The target was a ChrR-like cupin domain-containing protein from Alphaproteobacteria.

Target sequence: MRRMARPHIEWIQAQALPWQHDAIAARDGADAKILSRDDATGAVSCIIRYPAGYSRDPEWLAADEEFWVLDGGIAIDGVEYGEHTYAHLPKDMPRSGFSSANGAAVLTFFSATPVATQGGQGRAFDERRLVRRLAAADNIWDGDFAAMGLQSMASTARMRRLRTDPDTGEITYLTATIAFRQGERSERHPVVQEFFLISGELAGDLGTMQSGAYCWRPPFFKHAPYGSPTGTLLLFRSVGGPQTTDWEDPDQPFTWQPDHKPVLPPDLAPLMAKPWPRPERY

Starting minibinder: GRELSEKDFKITMRYVSKVQGQLEPVNSEAVELLKKRAKRIFQLWEDEDKEEEAFEQIELLLDDAEEYKKILEENGVDLTIVIKFIEQLEKVLS

Co-folded model of the target and the binder:
């Protein structure tokens, strides 16, 4: 069967997935929840739980390491990453002083199998891809929705651009919406849209997502309209290229009480058989 | 028969997105055609039995891309992206 390597996930609650010890070899001694993996390239989206006192010897990785700290904190190369901080660390860049004194849960995206090589030297790396540290609380939320065809969101949401790949145009960004925002239309995009619901509750055409919801949405899949009684903080990745938006009338009007009909591969579908209650943790 | 890899499909859609962004301010009709063609190609590509039909649509997209190049040139837009799009389409069809 010729399908995309990563299956359609819309959606899985991270809370439904098991913590697996040593699931990411380059982060041995930590647990991880695997959200989605490309078996051909080793690219993987995961949540890594670092135990208190975790440390790594100086090393460099054969893959980009992109992350958002969900809880606790890590420190890398003298830079502190607390809750709601972001980085994109290019492949080959040295990583020294990697630690988590008090533990952390970190939403992490590796661009390929993250083979680690010990040593503090690294190799020449692409500095254009480095985003050393951004904190949501320290930043002005001045991203331009119009650049992605999302101008209708501007009155009830704010965007923060975190990364734009200089070669592919792939973007990582946050949206923050007001409480009781309600959309009216459906969307499609020509590239994969991956996202994680950091906080809030999001009602949509396939059900109600809770904090910890994860999606890997294939090209051209019709989705939305969405609304939120709480407001939301979402992290999005347009995987493989820039995001554009094709707006359509929805198949059904927006409702605050949607039917529960997530789209998942057979091995994950039982984990989301029922709507998820508001979680306390990831 | 020919086979369109997931990698080449993704690169092709990357250029679709980039070219759409260049066309958006200057020609809405071209944007609508580009969106329609790209969506049709994906629908056909997902079905292993319809891959030859997908290649037929890619041939039409190449014809469209030559017209997009003309439109962009007439509007003073940099042609680097559309030229690379054409090169990618030609690679896929070869």
């Amino acid at each position: 069967m010729r399908r995309m390597a990563r299956p359609h996930i819309e959606w899985i609650q991270a809370q439904a997935l098991p913590w697996q010890h040593d699931a990411i070899a380059a982060r041995d001694g930590a647990d991880a929840k695997i959200l989605s993996r490309d078996d051909a390239t080793g690219a993987v989206s995961c949540i890594i739980r670092y135990p208190a006192g975790y440390s790594r010897d100086p090393e460099w990785l054969a893959a980009d390491e992109e992350f958002w700290v969900l809880d606790g904190g890590i420190a890398i190369d003298g830079v502190e990453y607390g809750e709601h901080t972001y980085a994109h660390l290019p492949k080959d860049m040295p990583r020294s002083g990697f630690s988590s004194a008090n533990g952390a849960a970190v939403l992490t995206f590796f661009s390929a199998t993250p083979v680690a090589t010990q040593g503090g030297q690294g190799r020449a790396f692409d500095e254009r891809r480095l985003v050393r540290r951004l904190a949501a609380a320290d930043n002005i939320w001045d991203g331009d929705f119009a650049a992605m065809g999302l101008q209708s969101m501007a009155s009830t949401a704010r965007m923060r651009r975190l990364r734009t790949d200089p070669d592919t145009g792939e973007i990582t960004y946050l949206t923050a919406t007001i409480a009781f925002r309600q959309g009216e239309r459906s969307e499609r995009h020509p590239v994969v849209q991956e996202f994680f619901l950091i906080s809030g509750e999001l009602a949509g055409d396939l059900g109600t997502m809770q904090s910890g919801a994860y999606c890997w949405r294939p090209p051209f899949f019709k989705h939305a309209p969405y609304g939120s009684p709480t407001g939301t903080l979402l992290l999005f990745r347009s995987v493989g290229g820039p995001q554009t938006t094709d707006w359509e009338d929805p198949d059904q009007p927006f409702t605050w009480q949607p039917d529960h009909k997530p789209v998942l591969p057979p091995d994950l579908a039982p984990l989301m058989a029922k709507p998820w209650p508001r979680p306390e943790r990831y | 028969g020919r086979e369109l890899s997931e990698k080449d499909f993704k690169i092709t859609m990357r250029y679709v997105s980039k070219v759409q962004g260049q066309l958006e301010p200057v020609n809405s009709e071209a944007v609508e055609l580009l969106k329609k063609r790209a969506k049709r190609i994906f629908q056909l590509w997902e079905d292993e039995d319809k891959e030859e039909e997908a290649f037929e649509q890619i041939e039409l997209l190449l014809d469209d891309a030559e017209e997009y190049k003309k439109i962009l040139e007439e509007n003073g837009v940099d042609l680097t992206i559309v030229i690379k799009f054409i090169e990618q389409l030609e690679k896929v069809l070869s």

All structures and effects on binding described here were predicted by computation, and none was measured experimentally.

The first mutant combined A38W and E48M. In the starting binder, the initial incumbent, Ala38 of helix 2 grazed target Phe220, and the loop residue Glu48 lay against target Met1. The pair was expected to reduce affinity greatly. No reliable complex emerged, perhaps because tryptophan needed more room than alanine had left.

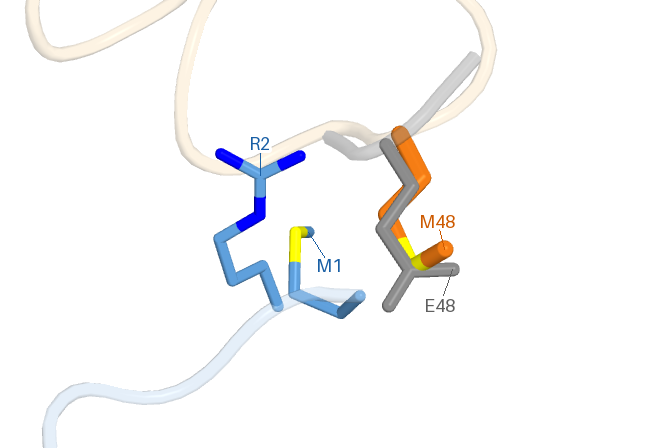
E48M beside target Met1 and Arg2, with the old side chain gray, the new one orange and target residues blue. Only one of the repeated predictions is pictured each time, with dashes for its possible hydrogen bonds; the discussion ignores those that don't recur across predictions.

R14L and K39I replaced two basic residues. Arg14 of helix 1 had touched target Thr168 and Gly241 and hydrogen-bonded to the Gly240 backbone; binder Lys39 had met target Arg188 and Phe220 and formed a salt bridge with Glu248. By the model, this mutant was far less likely to bind. Its placement was uncertain, plausibly because aliphatic side chains could supply neither polar link.

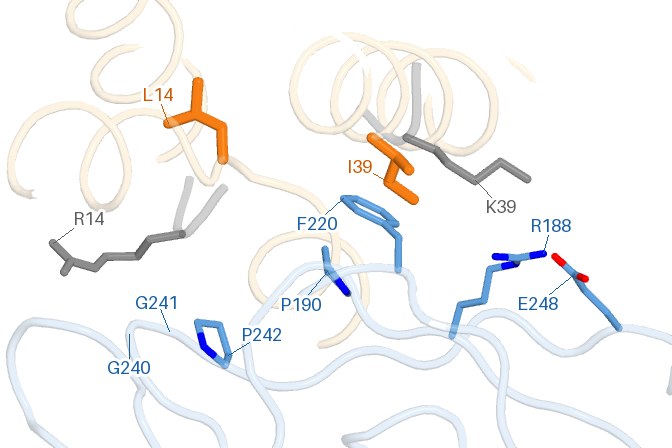
K39I and R14L, overlaid on the incumbent's pose, near target Arg188, Phe220, Gly240 and Glu248.

Next came K10M, K39F and E73K. Lys10 had rested on target Met4 and Lys39 beside target Arg188, Phe220 and Glu248, while Glu73 of helix 3 had no lasting contact. A large reduction in affinity was expected. Without a dependable structure, no single mutation could be blamed.

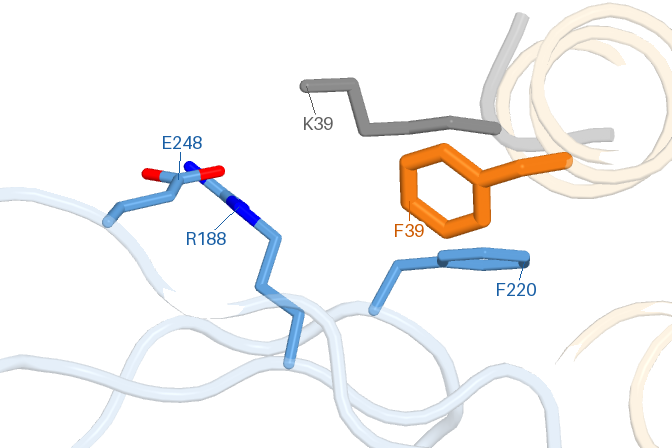
K39F, overlaid on the incumbent's pose, with target Arg188, Phe220 and Glu248.

R14H, S17N and E46Q altered the residues hydrogen-bonded to the target backbone at Gly240 and Pro242, along with Glu46, which brushed target Arg3. The model judged binding much less likely. It settled on no arrangement, possibly because those bonds depended on arginine's reach and serine's small size.

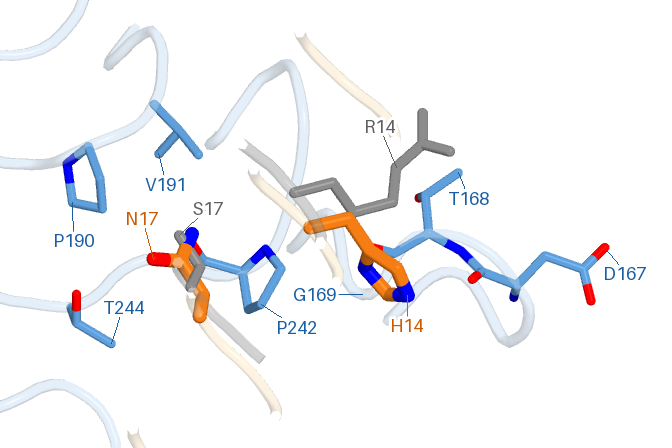
S17N and R14H near target Thr168, Pro190 and Pro242.

K18I and E48D followed. Lys18 had hydrogen-bonded to the backbone of target Asp167 and touched Thr168 and Pro242, while binder Glu48 met target Met1. These mutations were expected to reduce affinity. Asp48 gained a salt bridge to target Arg2, but Ile18 retained only target Pro242, and Gln20 lost its hydrogen bond to target Thr244. The lost bonds apparently outweighed the new bridge.

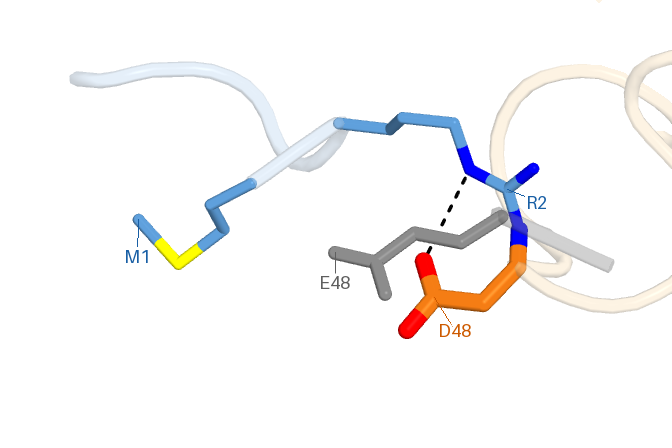
E48D with target Met1 and Arg2.

M13F and A38I enlarged two residues facing target Phe220, which Met13 had pressed against and Ala38 had scarcely reached. Binding became far less likely in the model. No convincing complex formed, suggesting crowding around that ring.

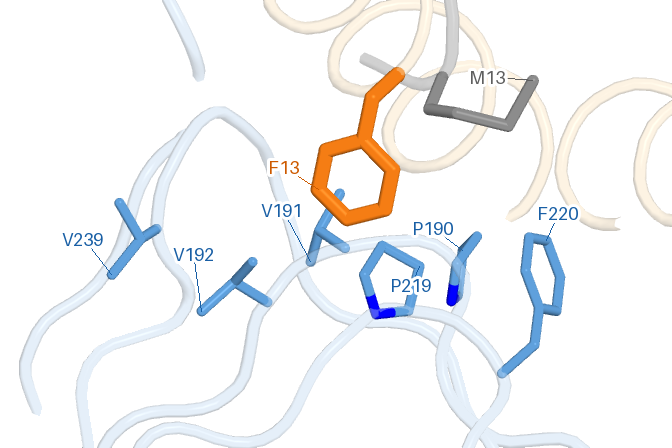
M13F, overlaid on the incumbent's pose, near target Pro190, Pro219 and Phe220.

K18M and Q20H replaced the hydrogen-bonding partners of target Asp167 and Thr244. Together they were expected to reduce affinity sharply. The binder could not be placed reliably; methionine's inability to donate lysine's hydrogen bond may have contributed.

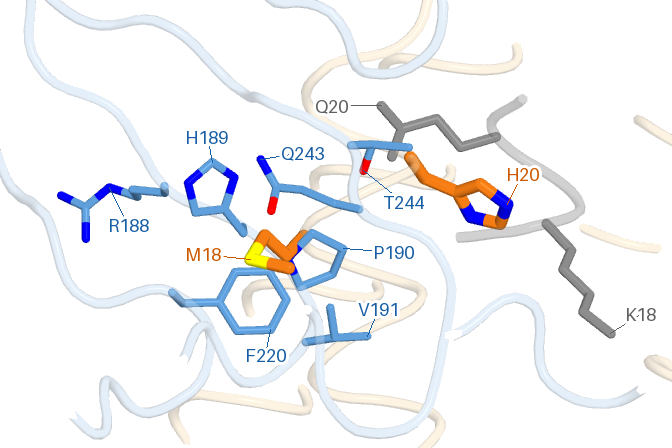
K18M and Q20H, overlaid on the incumbent's pose, with target Arg188, Pro190, Phe220 and Thr244.

A38S and F42S put serines where Ala38 had skimmed target Phe220 and Phe42 had covered target Pro219 and Phe220. This mutant was much less likely to bind, by the model. Its contacts were unresolved, but removing the ring probably stripped away useful hydrophobic packing.

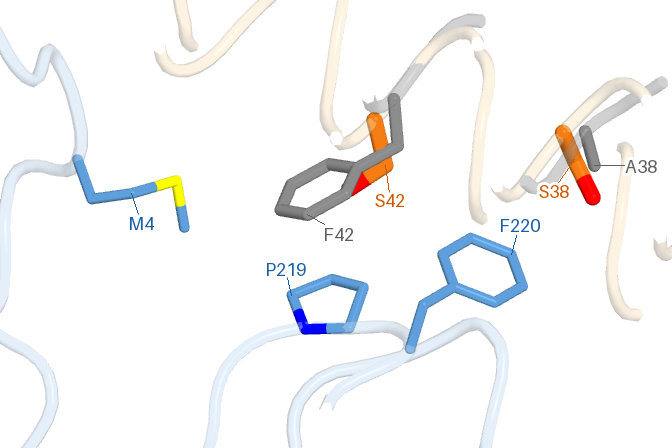
F42S and A38S near target Met4, Pro219 and Phe220.

Another mutant carried K18R, Q20R and E51P. Lys18 and Gln20 had bonded to target Asp167 and Thr244, respectively, whereas Glu51 had no regular partner. The expected effect was a steep reduction in affinity. No binding mode was established; either the bulky arginines or a proline in helix 3 could have interfered.

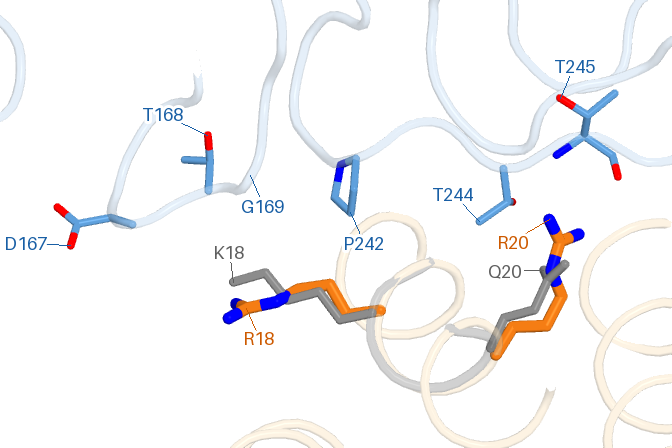
K18R and Q20R, overlaid on the incumbent's pose, near target Asp167, Pro242 and Thr244.

R14L was then paired with E48I, changing the residues that had engaged target Gly240 and Met1. The model rated binding far less likely and offered no trustworthy structure. As before, leucine's inability to bond to the target backbone was a plausible cause.

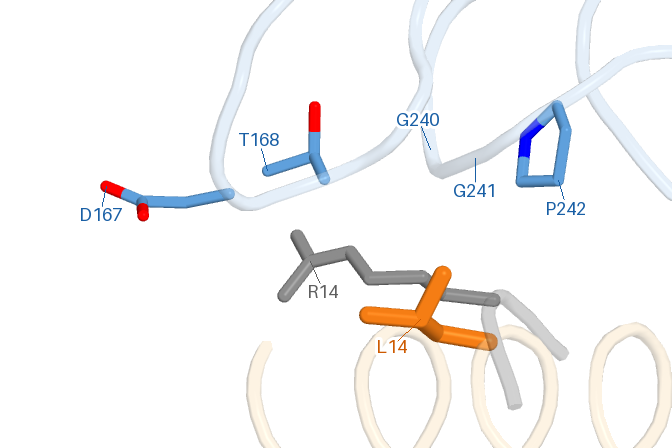
R14L beside target Thr168, Gly240 and Gly241.

F42Y, E48P and E51D changed the ring lying on target Pro219 and Phe220, the loop contact with target Met1, and an unengaged glutamate. They were expected to reduce affinity substantially. The interface was undefined, leaving a buried hydroxyl or a stiffened loop as possible explanations.

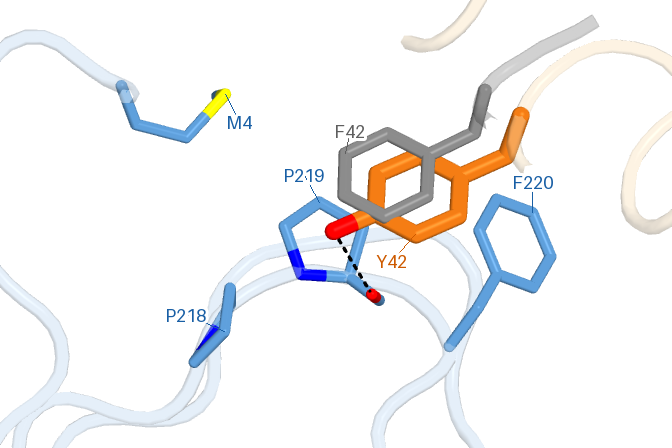
F42Y near target Met4, Pro219 and Phe220.

G21L was combined with K39F. Gly21 had made no persistent contact, while Lys39 had touched target Phe220 and paired with target Glu248 close to the like charge of Arg188. The mutations were expected to enhance affinity greatly, and both passed into a new incumbent. Leu21 settled against target Pro242 and Thr244, and Phe39 lay on target Arg188 and Phe220, without the salt bridge. Binder Phe9 and Met13 gained contacts with target Pro219 and Pro190, respectively, while Lys10 loosened from target Met4.

Leucine probably filled vacant space and steadied helix 1, while phenylalanine removed charge repulsion and preserved packing. Their contributions were not separable, and the earlier mutant containing K39F showed that it did not guarantee a gain.

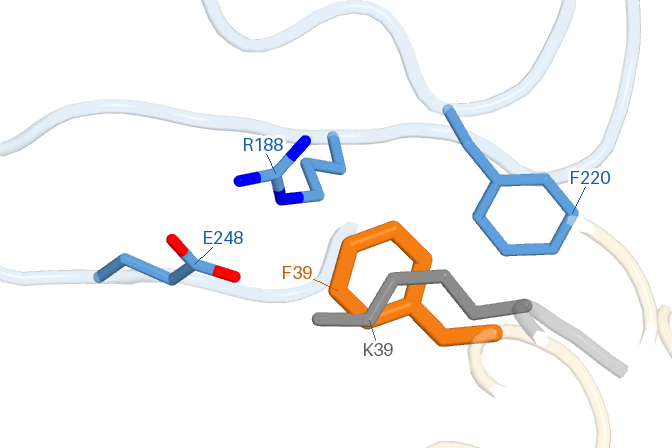
K39F with target Arg188, Phe220 and Glu248.

On this background, K18L and E73K replaced the lysine contacting target Asp167, Thr168 and Pro242, and a glutamate outside the interface. The mutant was less likely to bind, by the model. Leu18 touched only target Pro242, Lys73 remained unengaged, and Ser17 lost its bond to the target backbone. As with K18I, removing the lysine seemed to unsettle a neighboring hydrogen bond.

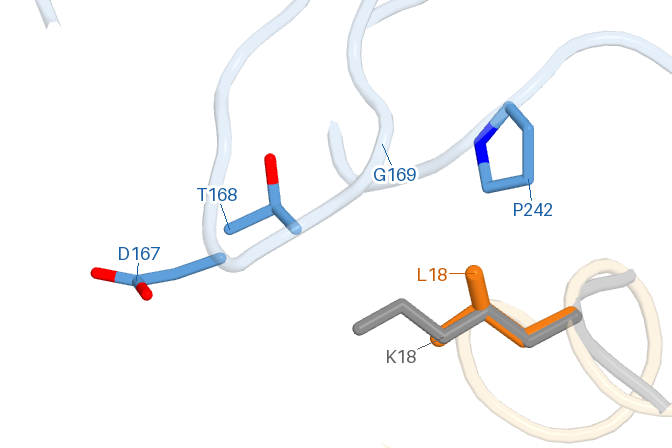
K18L near target Asp167, Thr168 and Pro242.

K10M, K18L and Q20E were tried together. Lys10 had only grazed target Met4, while Lys18 and Gln20 bonded to target Asp167 and Thr244. A severe reduction in affinity was expected. No credible complex resulted, and the earlier mutants at position 18 made loss of that lysine a reasonable suspect.

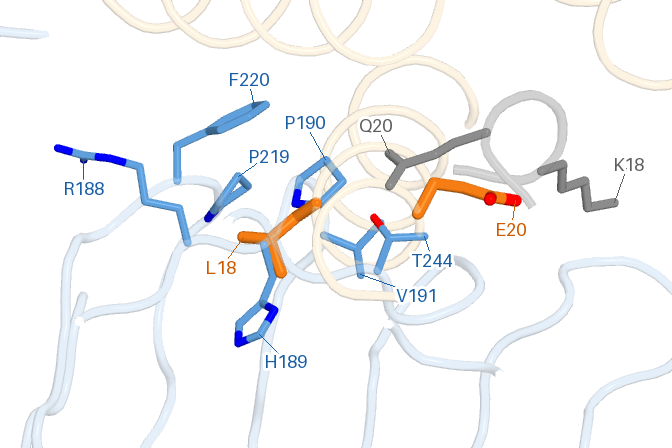
K18L and Q20E, overlaid on the incumbent's pose, with target Arg188, Pro190, Phe220 and Thr244.

R14L, F39H and E48Q affected Arg14's contacts with target Thr168 and Gly240, Phe39's with target Arg188 and Phe220, and Glu48's faint contact with target Arg2. By the model, binding was far less likely. The binder again lacked a defined position, consistent with a need for Arg14, although the more polar ring at position 39 may also have mattered.

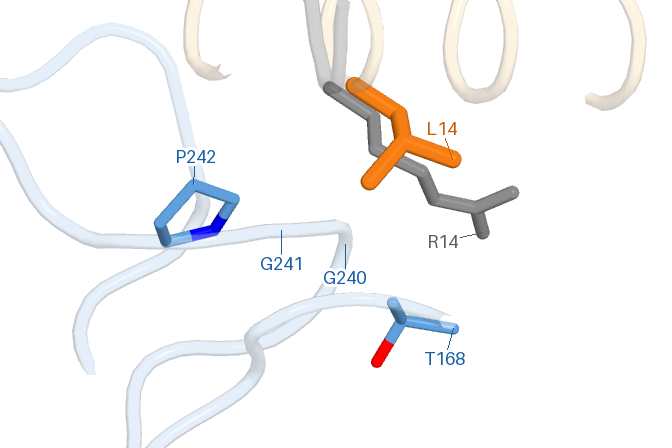
R14L with target Thr168, Gly240, Gly241 and Pro242.

W45D and E46M changed two helix 2 residues whose backbones had hydrogen-bonded to target Arg2, against which binder Trp45 also rested. The pair was expected to reduce affinity greatly. The binder adopted a different pose, with Asp45 disengaged and Met46 on target Gln257. Losing the tryptophan may have released the target's N-terminal segment.

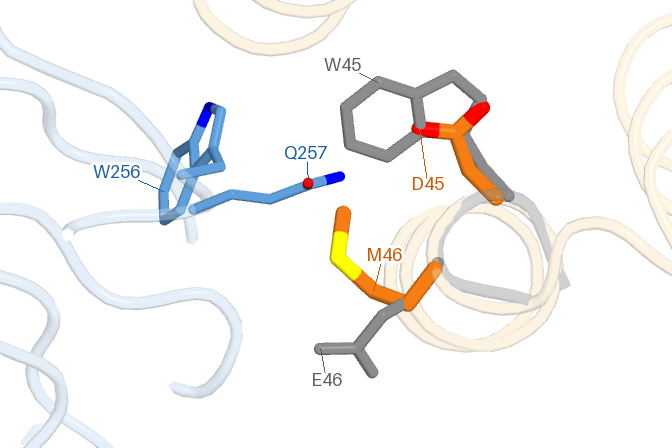
E46M and W45D near target Trp256 and Gln257, with the incumbent overlaid on the new pose.

K10M and Q20E were also combined with Y68F. Lys10 had brushed target Met4, Gln20 had bonded to target Thr244, and Tyr68 of helix 3 had no stable target contact. The model found this mutant more likely to bind, and all three mutations were retained. Met10 reached target Pro219, Glu20 preserved the packing and hydrogen bond at target Thr244, and Phe68 stayed off the interface. Methionine's nonpolar contact may have helped, although no mutation was isolated. The contrast with the mutant pairing K10M and Q20E with K18L again suggested that Lys18 mattered.

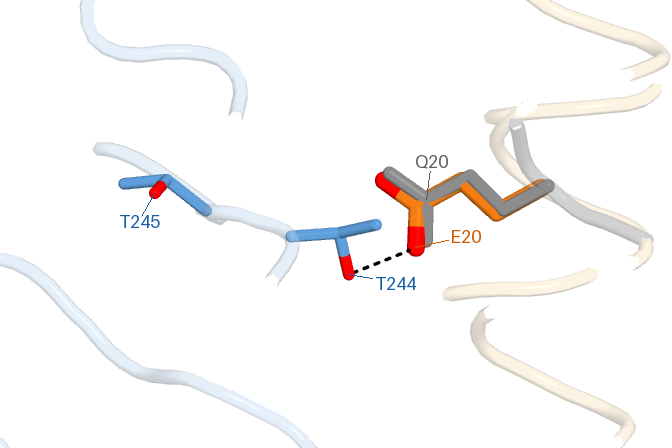
Q20E beside target Thr244 and Thr245.

The best design thus carried K10M, Q20E, G21L, K39F and Y68F, which together were expected to enhance affinity greatly over the start.

Final sequence: GRELSEKDFMITMRYVSKVELQLEPVNSEAVELLKKRAFRIFQLWEDEDKEEEAFEQIELLLDDAEEFKKILEENGVDLTIVIKFIEQLEKVLS

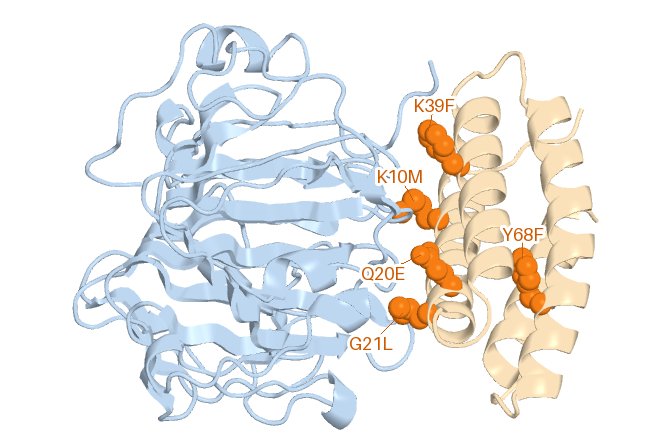
The final complex, with the target pale blue, the binder pale orange and side chains differing from the start as orange spheres.

Overall, the predictions favored a binder that met the target's loops with helices 1 and 2. On helix 1, Arg14, Ser17 and Lys18 supplied hydrogen bonds to the target backbone at Gly240, Pro242 and Asp167, and glutamine or glutamate at position 20 engaged target Thr244. Nonpolar side chains were favored around these anchors: Leu21 against target Pro242 and Thr244, and Met10, Met13, Phe39 and Phe42 over the target patch formed by Arg188, Pro190, Pro219 and Phe220. At the margins, Lys35 paired with target Asp246, while Trp45 and nearby glutamates held target Arg2.

The predictions disfavored mutants that replaced Arg14 or Lys18, even with other polar residues, enlarged Met13 or Ala38, or gave up Phe42 or Trp45, although each of these lessons came from combined mutations. Added hydrophobic surface was favored only when the hydrogen-bonding anchors remained in place.